# Side-chain swaps in an antibody Fv against a halobacterial UBC core domain

The target was a UBC core domain-containing protein from Halobacteria.

Target sequence: MNPQRVIPEVQDLHEMIKQRQNPIMSYDLADELVVKIEQLKFPDGWENSDGAQFGDVIFDLSSTYPRKQPKVYVSDDMSYRGGSPHVLYAQSVAPDGFTKYCIHTLSDWDPDKHSLKTMFNILEISLENPKAKNPLQEA

Starting Fv, numbered sequentially along each chain: VH: QVQLQESGPGLVKPSQTLSLTCSFSGFSLTFQVNAVGWIRQPSGKGLEWLAHILAQDRTFYNPSLKSRLTISKDTSKNQVSLKITSVTAADTAVYFCARIEYLGSYISSWGQGTLVTVSS VL: DIQMTQSTSSLSASVGDRVTITCRASQSISIYLNWYQQKPGKAVKLLIYWANMLQSGVPSRFSGSGSGTDYTLTISSLQQEDFATYFCQQVLRYPWTFGQGTKLEIK

Backbone model:
């Protein structure tokens, strides 16, 4: 994992997100190897335990990023229309307070083309249709 | 043009609360791109990071002083304030306001600094 | 806390000299290291971020290098205006910490 690549990617991602909302972004590129997005507004249908459309997201880079896609986690109090859609994988190992989000894996992931912005775009599409089998192909 | 200006009391007695204000221009604290914070330098000594604050009121404090520090902002006035309670002679320093590129983790602009002396 | 050590507190050099200032971290900080210049009567100025990235408006005679625990700031041809104190800073972990500074005196 290369901080000189990841830090500009986090900055670029923030520039993209701030056009619509203002979540808190952070990273740990030494121990946990994560990028975190707090207070992200989720699409209609999603609620946290307070009844608000806000949750936290972790991109877990591990030592393999950018060669492999990051894993995705969302705060564990998120529900969709009163339930737990199949994208929330509650029995997976996850950081404390988080649930694994089963994100679409690109068969053609390319470290030179794809980035954290790619991951966030995939996540947004999935969050809009969390009950769809493959939300990227329904477009 | 980015500018930061510190304002402080100059002299504070031991055990009192030190209050500092940073007025800034040329940028705003409306998005996480910037943070505003405080660094101090005791005479003839190195620099010590104290605290910074984001647009969303997320605060970061040096743990060695955390119980005595309060950082706050007034976005409508482009001001950030720092309070240090129960001051001692060890708090005598030049205090700098700083514009921080938060996601890049570096200080892009510094104020000129204001000297605060703690003396009875 | 991560301690930053600048082993040389004062350094004398002549205009035109190549000057190297060193900074050592108590543990690896990858490339999370910045360099600043402090002159009497002037605001502190950012020179280098992420170990080797030159800040806009900083002369190209300044450069940074290093990784892990050992970092250097180099001035390739010292100018009269480079008389100042230079600080390194780690930003890997809170609290952010600075080196003690290296005062560069021009003979």

All structures and effects on binding were computed, and none was tested experimentally.

## Proline and serine in place of heavy-chain Gln32 and Val33

The first variant carried proline in place of heavy-chain Gln32 and serine in place of Val33, both in CDR-H1. The glutamine had lain against target Ile24 and Met25, hydrogen-bonding to the latter's backbone, while the valine touched target His14. Predicted affinity was far lower than for the starting template. No reliable pose emerged, and this variant alone could not separate the two swaps.

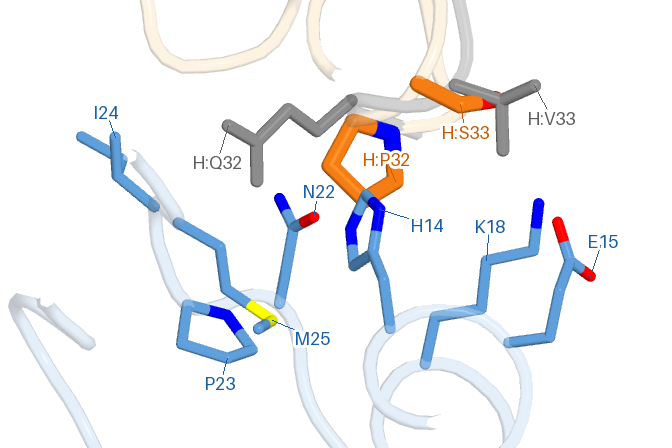
Proline and serine in place of heavy-chain Gln32 and Val33 (old side chains gray, new orange), near target His14, Ile24 and Met25 (blue). Dashes in these pictures mark polar contacts in a single prediction; the description keeps to bonds found in a majority of the models.

## Serine in place of heavy-chain Arg58

Heavy-chain Arg58 in CDR-H2 rested on target Ile24 and formed a salt bridge with target Glu38. Serine in its place was computed to be strongly unfavorable. The complex could not be modelled confidently, but serine was probably too short to reach this strand.

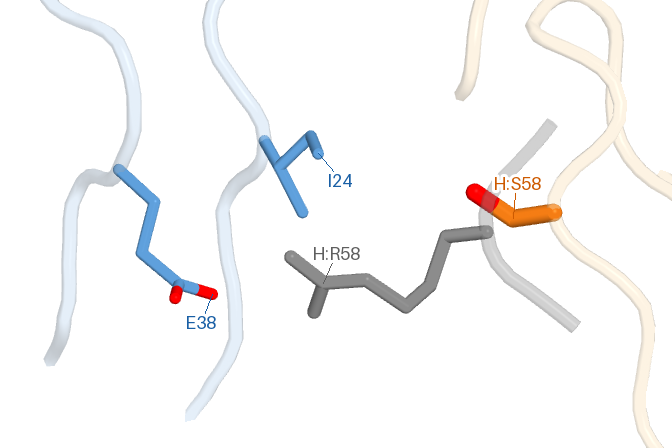
Serine in place of heavy-chain Arg58, with target Ile24 and Glu38.

## Lysine and phenylalanine in place of heavy-chain Arg58 and Gly104

Lysine in place of heavy-chain Arg58, the partner of target Ile24 and Glu38, was combined with phenylalanine in place of CDR-H3 Gly104, which grazed target Ile7, Gln11 and Tyr27. Predicted affinity decreased sharply, and the pose was uncertain. The ring may have lacked room, or lysine may have mimicked arginine poorly.

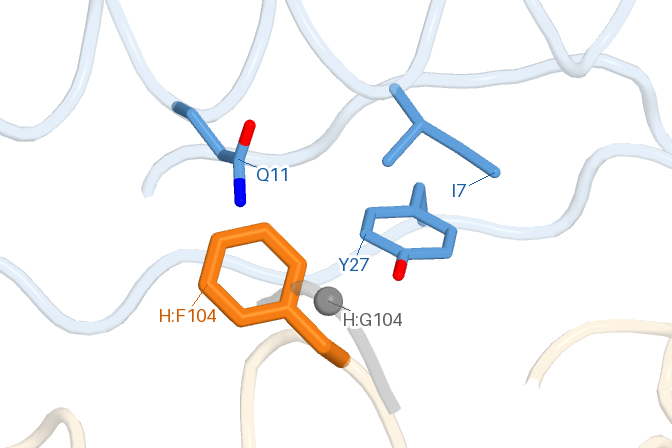
Phenylalanine in place of heavy-chain Gly104, with target Ile7, Gln11 and Tyr27.

## Proline in place of heavy-chain Gln32

Proline was next tried alone in place of heavy-chain Gln32, which contacted target Ile24 and Met25. The swap was predicted to be very harmful even without the accompanying serine. No dependable pose was obtained, although losing glutamine's hydrogen bond to the target backbone was a plausible cause.

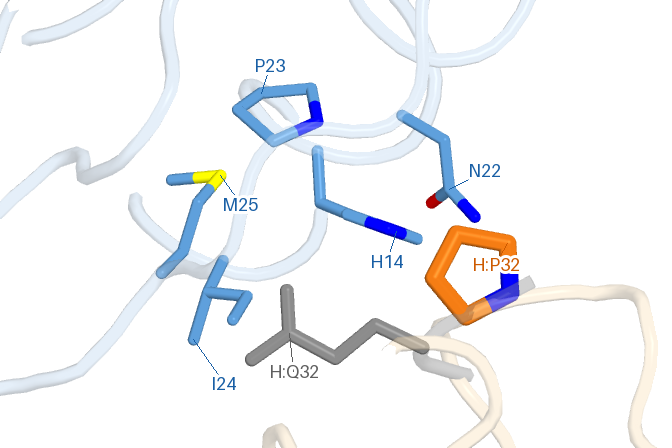
Proline in place of heavy-chain Gln32, laid onto the template's pose beside target Ile24 and Met25.

## Aspartate in place of heavy-chain Phe31

Heavy-chain Phe31 in CDR-H1 leaned on target Lys18 and Asn22. With aspartate in its place, the modelled interface improved, and this variant became the template. The aspartate touched target His14 and formed a salt bridge with Lys18, suggesting that this polar helix face suited a carboxylate better than a hydrophobic ring.

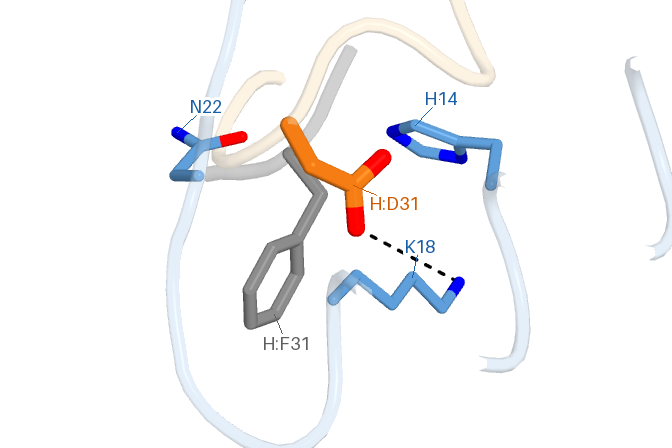
Aspartate in place of heavy-chain Phe31, with target His14, Lys18 and Asn22.

## Valine in place of heavy-chain Gln32, isoleucine in place of light-chain Leu92

Valine replaced heavy-chain Gln32, which now touched target His14, Ile24 and Met25, and isoleucine replaced light-chain Leu92, a CDR-L3 contact of target Ala30. The pair was computed to be highly unfavorable and yielded no trustworthy pose. Like proline, valine lacks a side-chain amide for bonding to the target backbone, though the light-chain swap may also have contributed.

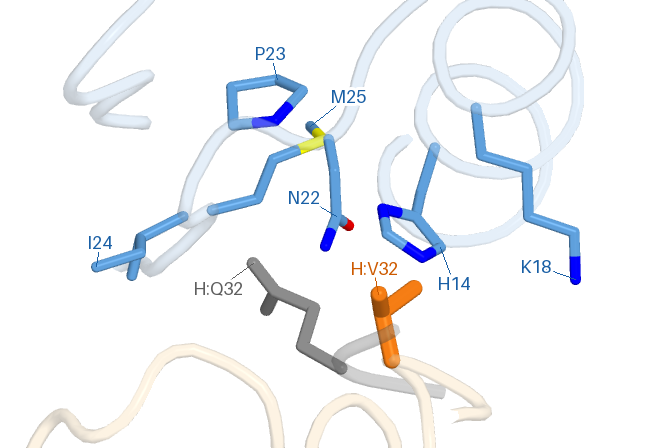
Valine in place of heavy-chain Gln32, with target His14, Ile24 and Met25.

## Histidine and asparagine in place of heavy-chain Gln56 and Tyr102

Heavy-chain Gln56 in CDR-H2 hydrogen-bonded to target Asn22 and the Pro23 backbone and lay against Ile24, whereas heavy-chain Tyr102 in CDR-H3 only brushed target Met25 and Ser26. With histidine and asparagine in their respective places, predicted affinity was much lower. The binding geometry was unresolved, leaving the cause unclear.

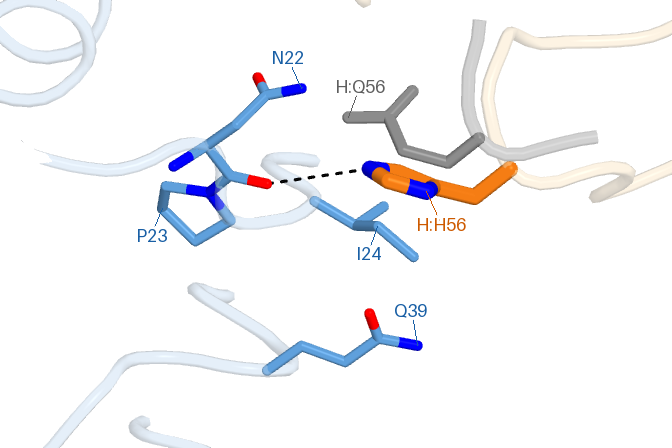
Histidine in place of heavy-chain Gln56, with target Asn22, Pro23 and Ile24.

## Tyrosine and isoleucine in place of heavy-chain Val33 and Leu103

This variant put tyrosine in place of heavy-chain Val33, which skimmed target His14, Glu15 and Lys18, and isoleucine in place of CDR-H3 Leu103. The leucine had nestled among target Val10, Gln11, His14 and Met25, its backbone hydrogen-bonded to Tyr27. Together the swaps were predicted to be severely harmful. Without a credible pose, crowding by tyrosine and a poor fit of β-branched isoleucine both remained possible.

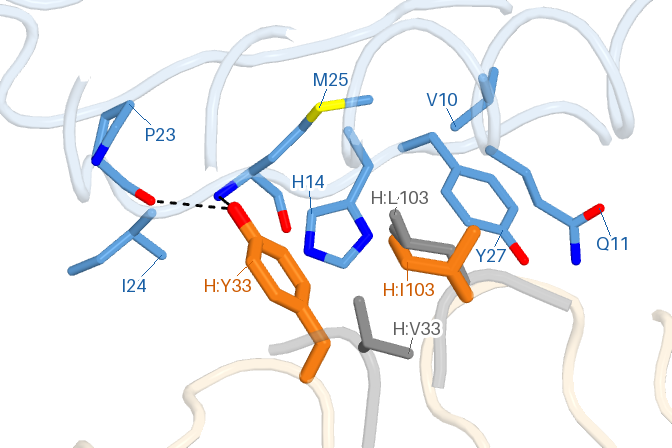
Tyrosine and isoleucine in place of heavy-chain Val33 and Leu103, with target Val10, His14 and Met25.

## Phenylalanine in place of heavy-chain Leu103

Phenylalanine was introduced in place of heavy-chain Leu103, amid target Val10, Gln11, His14 and Met25. Predicted affinity increased, and the swap joined Asp31 in the template's heavy chain. The ring kept those neighbors and the backbone bond to target Tyr27, so it probably filled the site more completely. The gain came despite lost contacts between heavy-chain Ser105 and target Tyr27, light-chain Trp50 and target Pro8, and light-chain Asn52 and target Gln4.

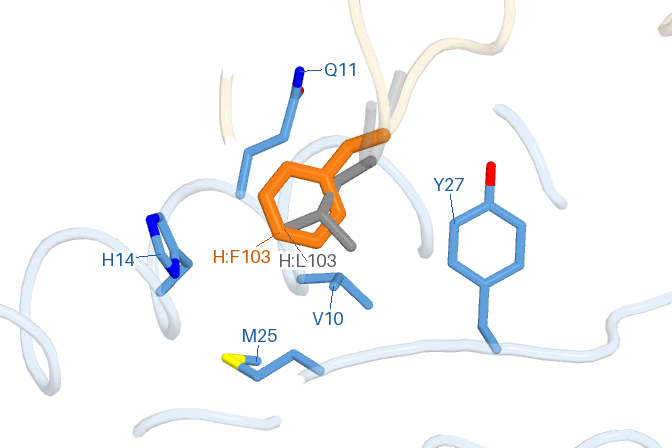
Phenylalanine in place of heavy-chain Leu103, with target Val10, Gln11, His14 and Met25.

## Isoleucine in place of light-chain Arg93

Light-chain Arg93 in CDR-L3 formed a salt bridge with target Asp31. When isoleucine took its place, the modelled interface deteriorated. The new side chain found no lasting partner, so the lost charge pair apparently went uncompensated.

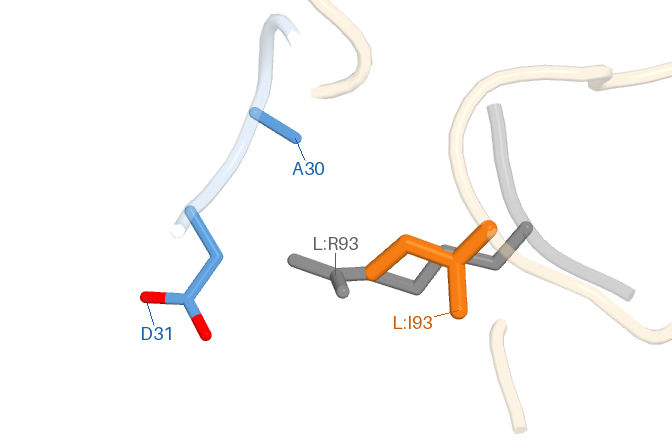
Isoleucine in place of light-chain Arg93, with target Ala30 and Asp31.

## Isoleucine in place of heavy-chain Phe103

Isoleucine was tried alone in place of heavy-chain Phe103, whose ring contacted target Val10, Gln11, His14 and Met25. Predicted affinity decreased greatly, despite new contacts elsewhere. Isoleucine retained the helix contacts and the backbone bond to target Tyr27 but missed Met25, and its smaller, β-branched shape likely underfilled the site.

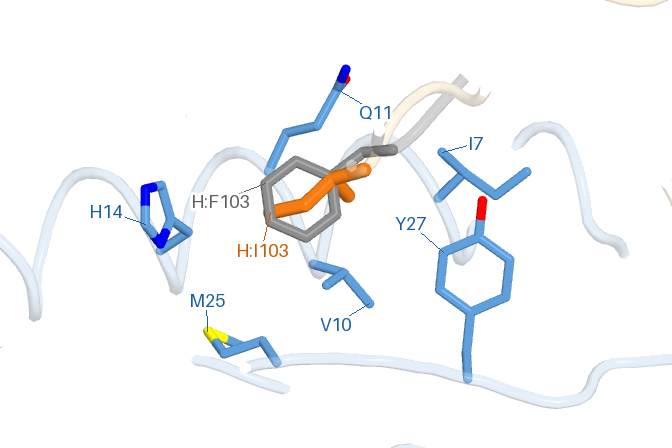
Isoleucine in place of heavy-chain Phe103, with target Val10, His14, Met25 and Tyr27.

## Glutamate in place of heavy-chain Asp31

Glutamate in place of heavy-chain Asp31 lengthened the side chain paired with target Lys18 by one methylene. This was computed to be strongly unfavorable. The salt bridge survived, and glutamate also lay against the lysine, but its carboxylate approached target Glu15, making charge repulsion the likely penalty.

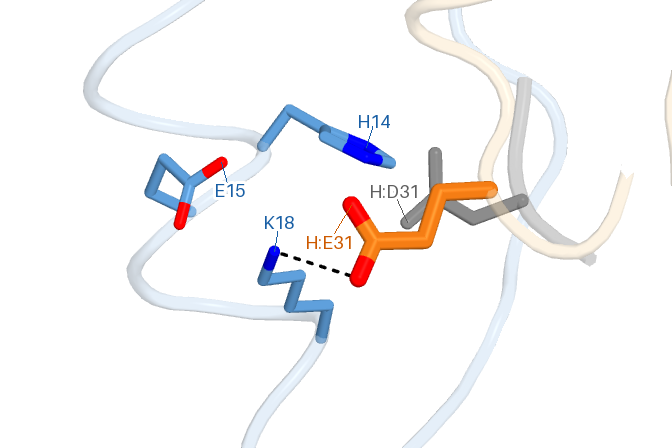
Glutamate in place of heavy-chain Asp31, with target His14, Glu15 and Lys18.

## Tryptophan in place of heavy-chain Gln56

In the template, heavy-chain Gln56 hydrogen-bonded to the backbone of target Pro23 and touched Ile24. With tryptophan in its place, the modelled interface deteriorated markedly. The indole lay against target Asn22 and Ile24 without that bond, and although contacts formed elsewhere, heavy-chain Arg58 lost its salt bridge to target Glu38. The bulky ring may have disturbed the seating of CDR-H2.

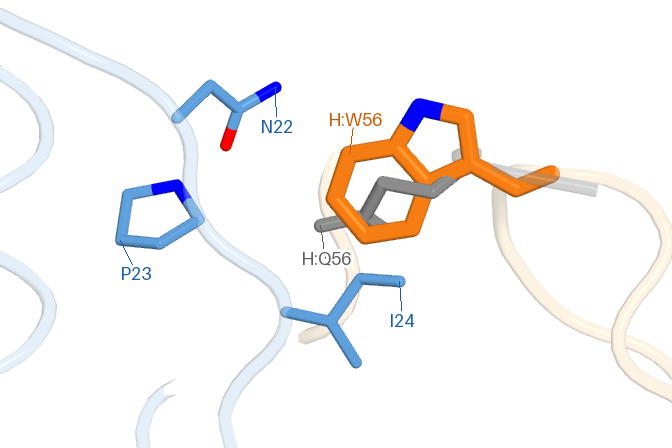
Tryptophan in place of heavy-chain Gln56, with target Asn22, Pro23 and Ile24.

## Histidine in place of light-chain Arg93

Another variant had histidine in place of light-chain Arg93, the charged partner of target Asp31. Predicted affinity was lower. Histidine scarcely reached target Ala30 and Asp31, presumably being too short and too weakly charged to sustain the bridge. Elsewhere, heavy-chain Asp31 gained a hydrogen bond to target His14 but neared the like-charged Glu15.

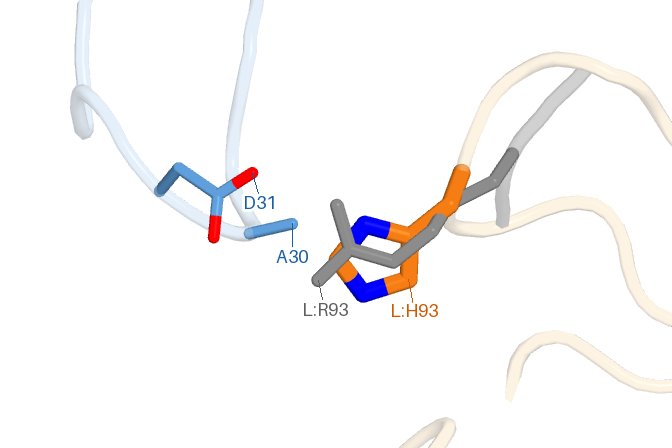
Histidine in place of light-chain Arg93, with target Ala30 and Asp31.

## Tyrosine in place of light-chain Arg93

Tyrosine in place of light-chain Arg93 put a neutral ring where arginine had paired with target Asp31. The swap was predicted to be harmful. Tyrosine settled against target Ala30, a contact that seemed worth less than the salt bridge.

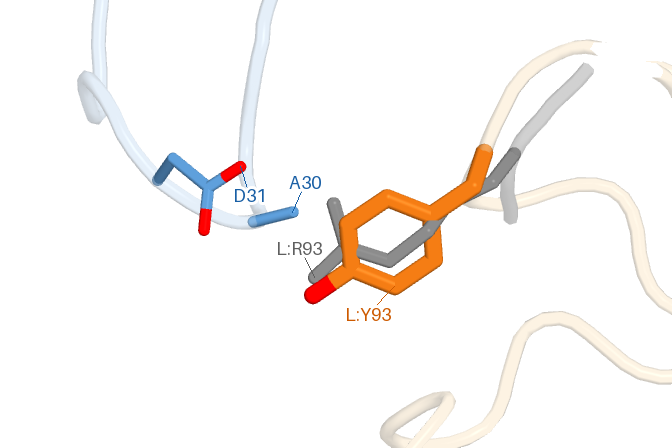
Tyrosine in place of light-chain Arg93, with target Ala30 and Asp31.

## Serine in place of heavy-chain Val33, tryptophan in place of light-chain Tyr32

Serine replaced heavy-chain Val33, which grazed target His14 and Glu15, and tryptophan replaced light-chain Tyr32 in CDR-L1, by now only loosely touching target Pro3, Ile7, Tyr27 and Leu29. Predicted affinity was higher, and both swaps entered the template.

The tryptophan pressed against target Pro3, Ile7 and Leu29 and hydrogen-bonded to the Met1 backbone, while serine hardly met target His14. Heavy-chain Tyr102 engaged target Tyr27, and heavy-chain Arg58 traded its salt bridge for a bond to the target Met25 backbone. Heavy-chain Gln56 lost its bond to target Pro23, and heavy-chain Phe103 its contact with target Met25. Better coverage of a hydrophobic patch could explain the gain, but neither swap was tested alone.

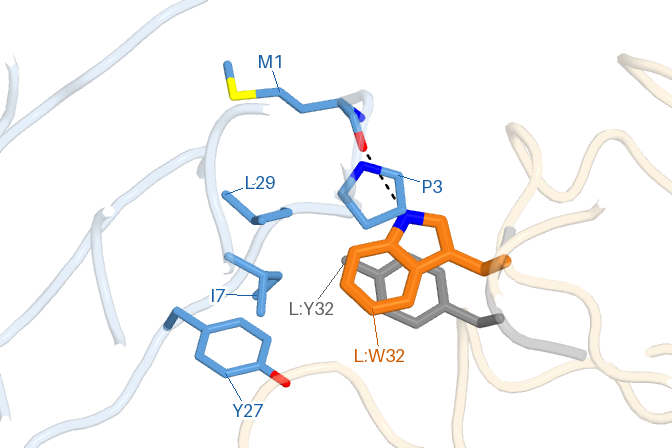
Tryptophan in place of light-chain Tyr32, with target Met1, Pro3, Ile7 and Leu29.

## Leucine in place of heavy-chain Phe60, phenylalanine in place of light-chain Trp32

Leucine in place of heavy-chain Phe60, a CDR-H2 residue without persistent target contact, accompanied phenylalanine in place of light-chain Trp32, which engaged target Met1, Pro3, Ile7 and Leu29. The modelled interface deteriorated greatly. Leucine likewise found no partner, while phenylalanine kept the hydrophobic contacts but lost the bond to target Met1, and CDR-H3 contacts around target Tyr27 shifted. Losing the indole NH may have mattered, although an indirect effect of the leucine could not be excluded.

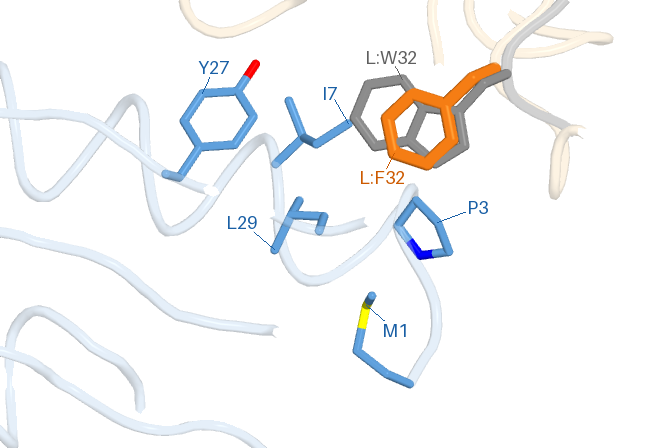
Phenylalanine in place of light-chain Trp32, with target Met1, Pro3, Ile7 and Leu29.

## The resulting design and the target's preferences

The best design carried heavy-chain Asp31, Ser33 and Phe103 with light-chain Trp32, and its predicted affinity was far higher than that of the starting Fv.

Final sequence: VH: QVQLQESGPGLVKPSQTLSLTCSFSGFSLTDQSNAVGWIRQPSGKGLEWLAHILAQDRTFYNPSLKSRLTISKDTSKNQVSLKITSVTAADTAVYFCARIEYFGSYISSWGQGTLVTVSS VL: DIQMTQSTSSLSASVGDRVTITCRASQSISIWLNWYQQKPGKAVKLLIYWANMLQSGVPSRFSGSGSGTDYTLTISSLQQEDFATYFCQQVLRYPWTFGQGTKLEIK

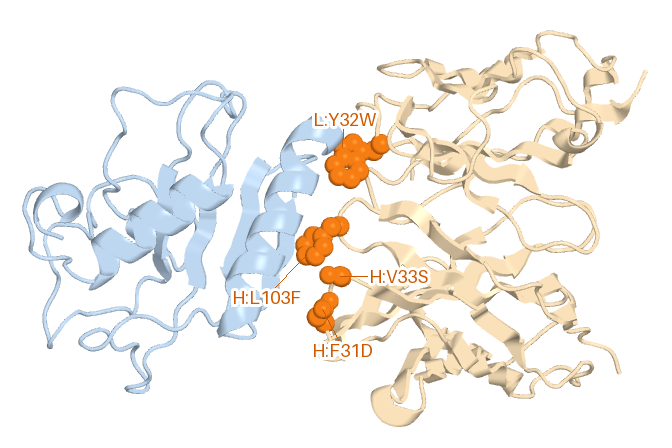
The final complex, with the target pale blue, the binder pale orange and side chains differing from the start as orange spheres.

The predictions favored aromatic bulk on the target's hydrophobic surfaces: phenylalanine at heavy-chain 103, between the helix and Tyr27 of the target, and tryptophan at light-chain 32, over target Pro3, Ile7 and Leu29, the latter assessed only alongside heavy-chain Ser33. They also favored complementary charges, with a short aspartate at heavy-chain 31 facing target Lys18 and arginine at light-chain 93 facing target Asp31. Along target Ile24 and Met25, they supported keeping the long, polar heavy-chain Gln32, Gln56 and Arg58.

Single swaps argued against glutamate at heavy-chain 31, proline at 32, tryptophan at 56, serine at 58 and isoleucine at 103, and against neutral residues at light-chain 93. Bulk at heavy-chain 33 or 104 was also suspect, though only on the evidence of paired swaps.